Target, a DUF3802 domain-containing protein from Gammaproteobacteria: MRQTSVADTLREYLSLLELLDDAYWESGTMEHKDMLYDILSILNQEVAEINKLKRDDHHYPYEVMTEGMRRIVPRLERLDEQREAVILRTQTLTDFRDIVSSVMAILEAQLNP

Starting nanobody, numbered sequentially along the chain: QVKLQESGGGLVQPGESLTLSCAVSVRISDNMSVGWYRQAPGKQREMVASISLRGRLYYLDSVKGRFTVSRDNTKNTVKLQMNSLKPEDTAIYYCNARVWLGGGRYSYWGQGTQVTVSS

The site is mostly helical. One target helix presents acidic E12, E18, D21 and D22 alongside R11, L14, S15 and L17. A second stretch supplies Q91, T92, D95 and I99, with R89 in a loop. The nanobody meets them mainly through its binding loops, CDR1, CDR2 and CDR3. All structures and binding outcomes here come from computation rather than experiment. Each candidate is compared with the parent, the best design so far.

## Candidate 1

Bottom line on V34L and Y58I: greatly improved predicted binding. In CDR2, Y58 lies against target Q91 and D95 and hydrogen-bonds to D95. The smaller isoleucine gives up that bond and rests on Q91 and T92, while binder R54 gains packing on target D95 and binder R56 on T92. Binder R98 loses its salt bridge to target E18 and sits near the like-charged R89. CDR2 may fit more closely, though V34L, with no steady contact in CDR1, could help indirectly. This becomes the parent.

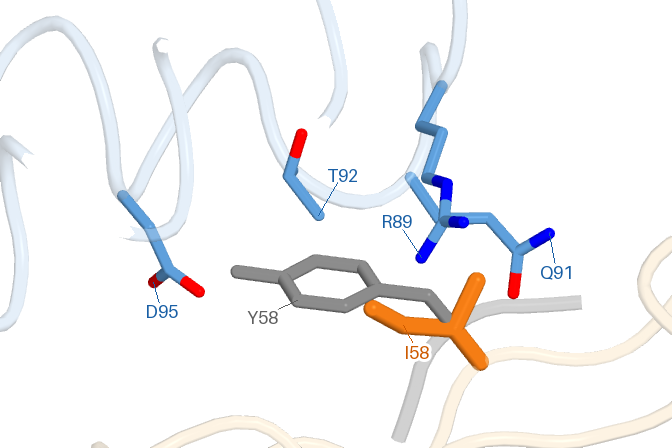
Y58I near target Q91, T92 and D95, with the old side chain gray, the new one orange and target residues blue. These views use one predicted model apiece and draw its polar contacts as dashes; the discussion ignores those that don't recur across predictions.

## Candidate 2

Bearing S52R, L53Q and R54K, the binder is predicted to bind much less strongly. Within CDR2, R52 adds a salt bridge to target D22, but Q53 loses leucine's packing on E18. K54 keeps the bridge to target E12 without arginine's packing on S15, D95 and I99. The added charge pair apparently cannot repay the lost fit. The parent stays.

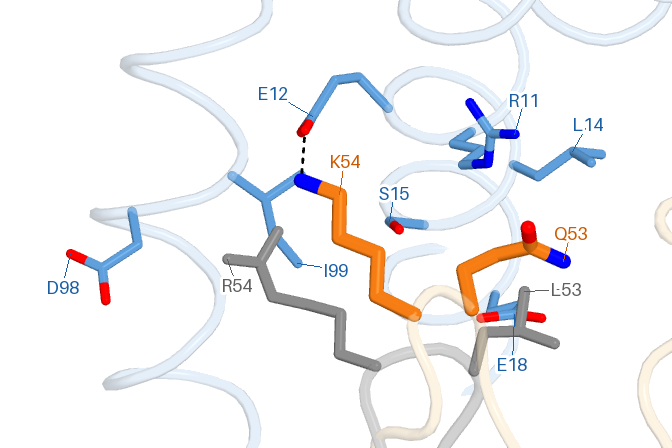
L53Q and R54K near target E12, L14, S15 and E18.

## Candidate 3

Predicted binding with R98M and R105K worsens sharply, and no reliable pose emerges. In the parent's CDR3, R98 forms salt bridges with target D21 and D22, and R105 with D21. Methionine removes a charge, and lysine lacks arginine's broad hydrogen-bonding group, so either could loosen this acidic anchor. Neither is kept.

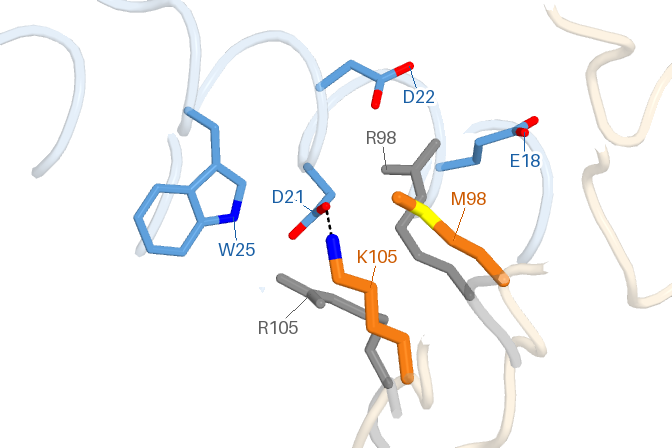
R98M and R105K near target D21, D22 and W25.

## Candidate 4

Here is the call for S50M, Y59Q and R105L: predicted binding is far down. The complex cannot be placed with confidence. In the parent's CDR2, S50 grazes target R89 and the backbone of Y59 bonds to Q91. Leucine at 105 cannot form the bridge to target D21, a plausible but unisolated cost. The parent stands.

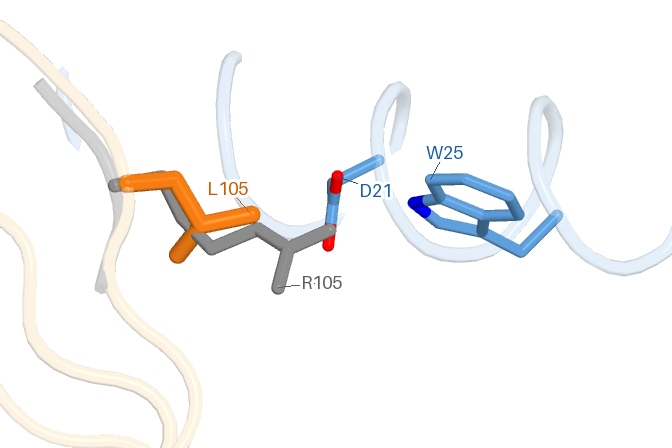
R105L laid onto the parent's pose, near target D21 and W25.

## Candidate 5

Bottom line on S33N and G103T: much poorer predicted binding. In CDR1, N33 preserves serine's hydrogen bond and packing with target E18. In CDR3, T103 loses glycine's faint contacts around target N44 and A48, and some CDR2 packing on T92 and D95 also disappears. These losses do not clearly explain so large a drop. Both changes are discarded.

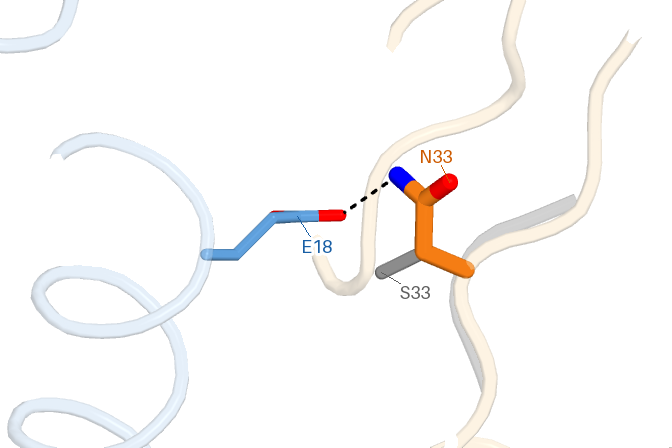
S33N beside target E18.

## Candidate 6

Bearing S50I, R56Q and Y59F, the binder is expected to bind far more weakly. I50 makes only glancing contact, and F59 retains the backbone bond to target Q91. The clearest loss is at binder position 56, where arginine packs on target T92 and pairs with D95, but neutral glutamine scarcely reaches D95. The parent is retained.

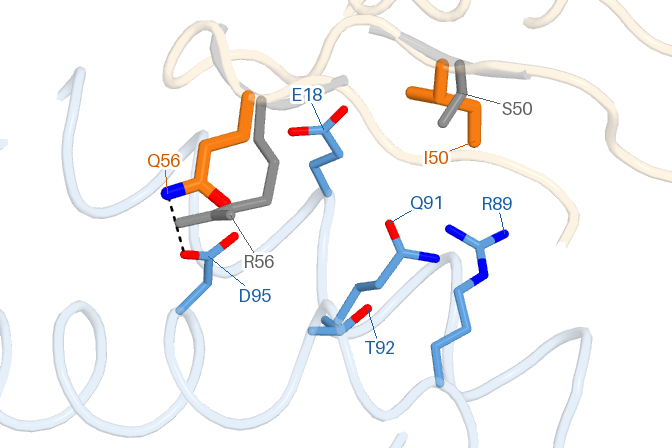
R56Q and S50I near target R89, T92 and D95.

## Candidate 7

Modelled binding with L53M, R98K and G102L worsens greatly, leaving no dependable pose. The parent's L53 covers target L14 and E18, and its G102 brushes A48 and N51. Lysine at 98 keeps the charge but may not span target D21 and D22 as arginine does, while leucine at 102 may constrain CDR3. Nothing carries forward.

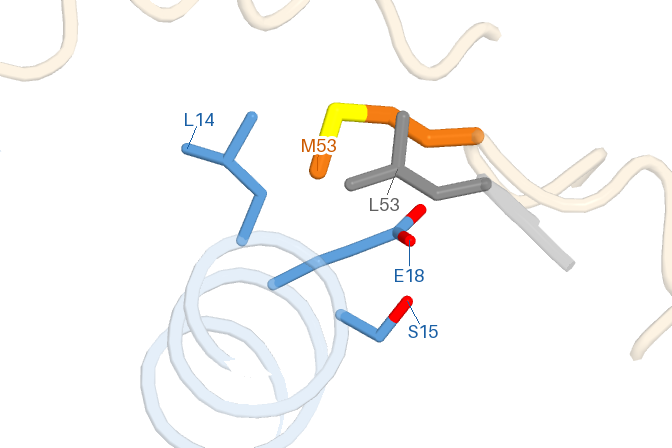
L53M near target L14, S15 and E18.

## Candidate 8

Here is the call for L53K and W100R: predicted binding is steeply down, with the pose unresolved. In the parent, L53 and CDR3's W100 share target L14, and the tryptophan also covers L17, E18 and D21. Positive charges probably substitute poorly for this nonpolar cover, even with acids nearby. The parent stays.

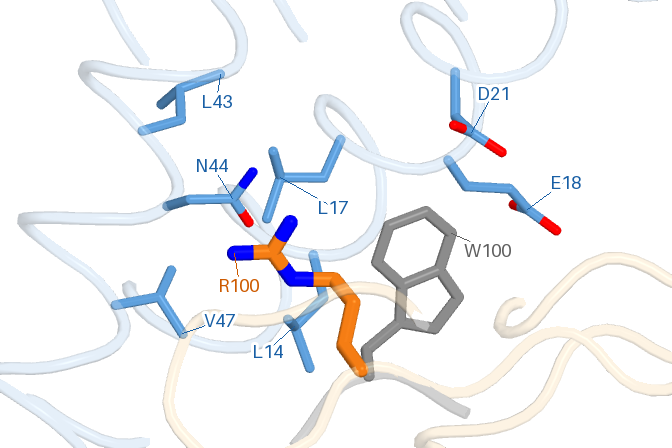
W100R laid onto the parent's pose, near target L14, L17, E18 and D21.

## Candidate 9

Bearing L53I, W100Q and G103S, the binder is predicted to bind less strongly. I53 keeps leucine's contacts, adds packing on target R11 and S15, and bonds to R11 through its backbone, as binder D30 now does too. S103 touches only lightly. Q100 abandons the tryptophan's patch for target L10 and N51, which may outweigh the gains. The candidate is set aside.

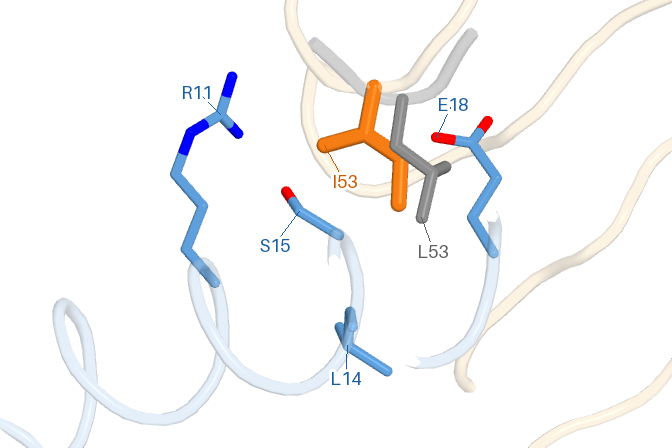
L53I near target R11, L14, S15 and E18.

## Candidate 10

Bottom line on N31D, L53I and I58V: improved predicted binding. Where CDR1's N31 only skims target L14, D31 packs against it and forms a salt bridge with R11. I53 again adds a backbone bond to target R11, this time with binder W100 present. V58 keeps target Q91 but releases T92. Engaging R11 is a likely benefit, although no change is tested alone. This becomes the parent.

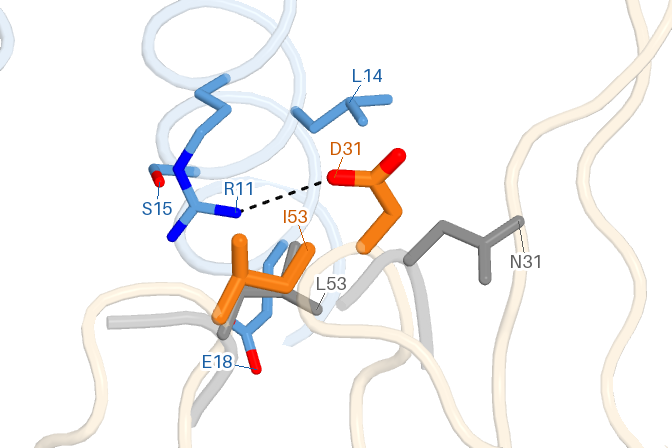
L53I and N31D near target R11, L14 and E18.

## Candidate 11

Predicted binding with D30N, Y59T and W100Q falls heavily, and no credible pose is found. The parent's D30 and Y59 bond to target R11 and Q91 through backbone atoms, which substitution preserves in principle. Suspicion therefore falls on removing the broad ring of W100 from target L14 and L17. The parent holds.

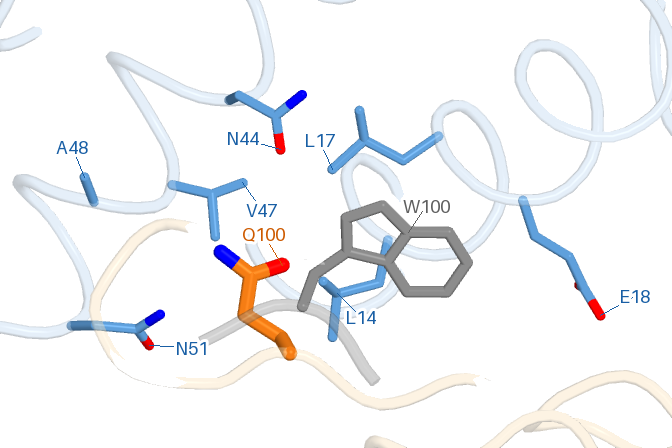
W100Q laid onto the parent's pose, near target L14, L17 and N51.

## Candidate 12

Here is the call for R54N and V58I: predicted binding is down. I58 regains target T92, although binder R56 loses it. Short, neutral N54 gives up the salt bridge to target E12 and the packing across S15, D95 and I99, suggesting that this position needs reach. Neither change is adopted.

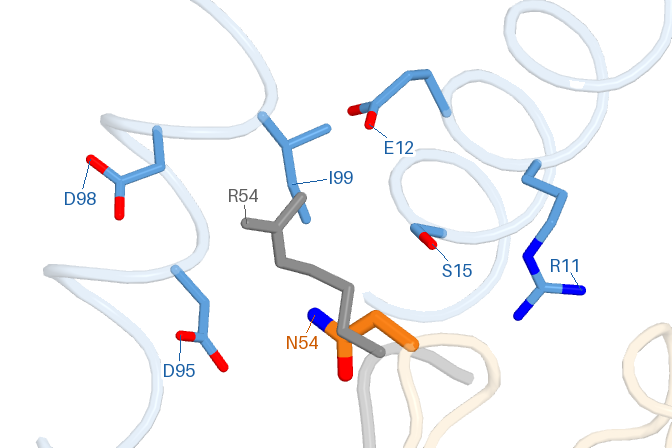
R54N near target E12, S15, D95 and I99.

## Candidate 13

Bottom line on I53L and R98K: much poorer predicted binding, without a trustworthy pose. Leucine may forfeit the backbone bond to target R11, but it supports a pose in earlier parents. Lysine at 98, facing target D21 and D22, is the likelier cause. The parent stays.

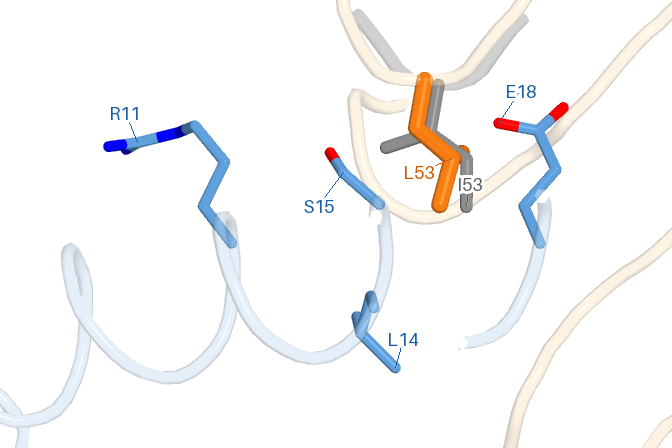
I53L near target R11, L14 and E18.

## Candidate 14

Bearing R54L and L101H, the binder is expected to bind much less strongly. L54 still packs on target S15 and I99 but cannot pair with E12. CDR3 position 101 loses its slight touch on target N51, and binder D31 lets go of R11 and L14. Nonpolar packing alone seems insufficient at 54, though H101 may share the cost. Both are dropped.

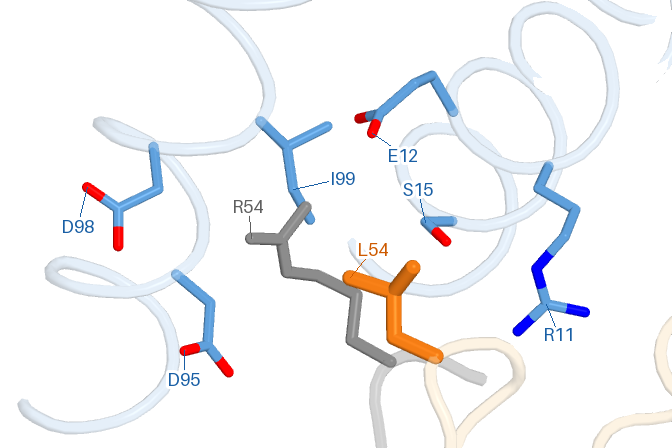
R54L near target E12, S15 and I99.

## Candidate 15

Computed binding with I53L and R98Y worsens markedly, and the placement is uncertain. Position 53 again reverts to leucine, while uncharged tyrosine cannot form arginine's salt bridges to target D21 and D22. The parent is unchanged.

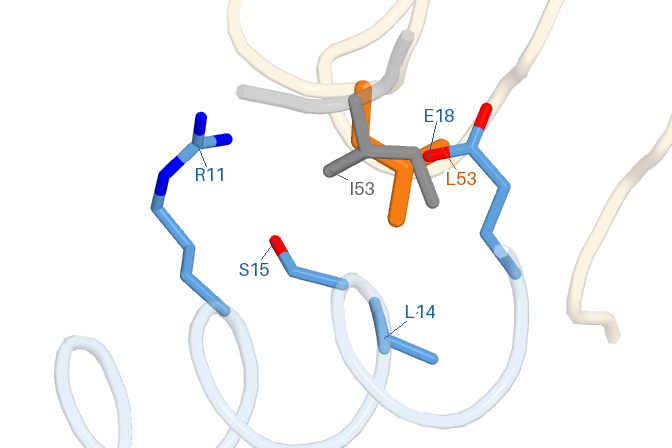
I53L laid onto the parent's pose, near target R11, L14 and E18.

## Candidate 16

Here is the call for D30Y, I53F and L101Y: predicted binding is far down, with no convincing pose. Aromatic rings may crowd the spot where the parent's D30 and I53 bond to target R11, while L101 has little contact to build on. None is kept.

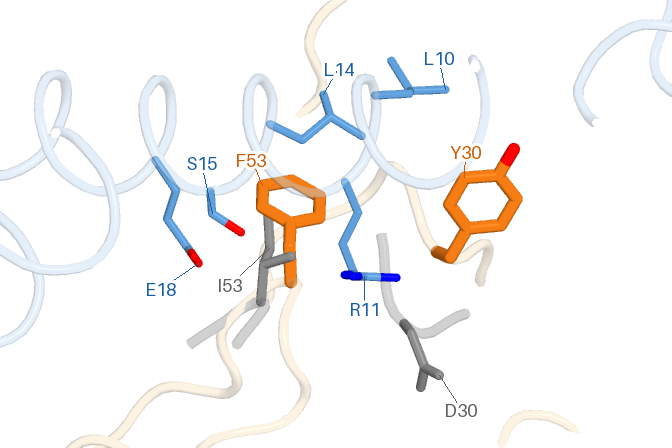
I53F and D30Y near target R11, L14 and E18.

## What the target wants

Candidate 10 is the best overall. It carries N31D, V34L, L53I and Y58V, and is predicted to bind far better than the start, with a confidently modelled interface.

Final nanobody: QVKLQESGGGLVQPGESLTLSCAVSVRISDDMSLGWYRQAPGKQREMVASISIRGRLVYLDSVKGRFTVSRDNTKNTVKLQMNSLKPEDTAIYYCNARVWLGGGRYSYWGQGTQVTVSS

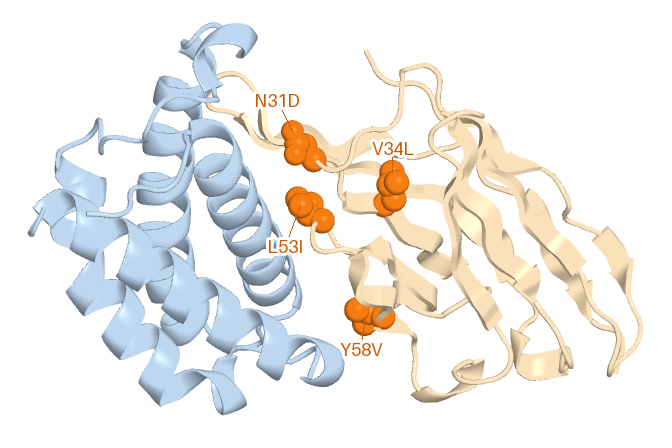
The final complex, with the target pale blue, the binder pale orange and side chains that differ from the start as orange spheres.

The predictions favor arginines facing the target's acids: binder R54 at E12, R56 at D95, R98 at D21 and D22, and R105 at D21. They favor nonpolar cover of target L14 and its neighbors by binder I53 and W100, an acid at binder position 31 for target R11, and a compact aliphatic side chain at 58 against target Q91. Binder S33 adds a hydrogen bond to target E18.

They disfavor replacing those arginines, even with lysine, placing polar or charged side chains at 53 or 100, and enlarging the CDR3 glycines. Because every candidate combines changes, these preferences are inferences from recurring patterns and contacts.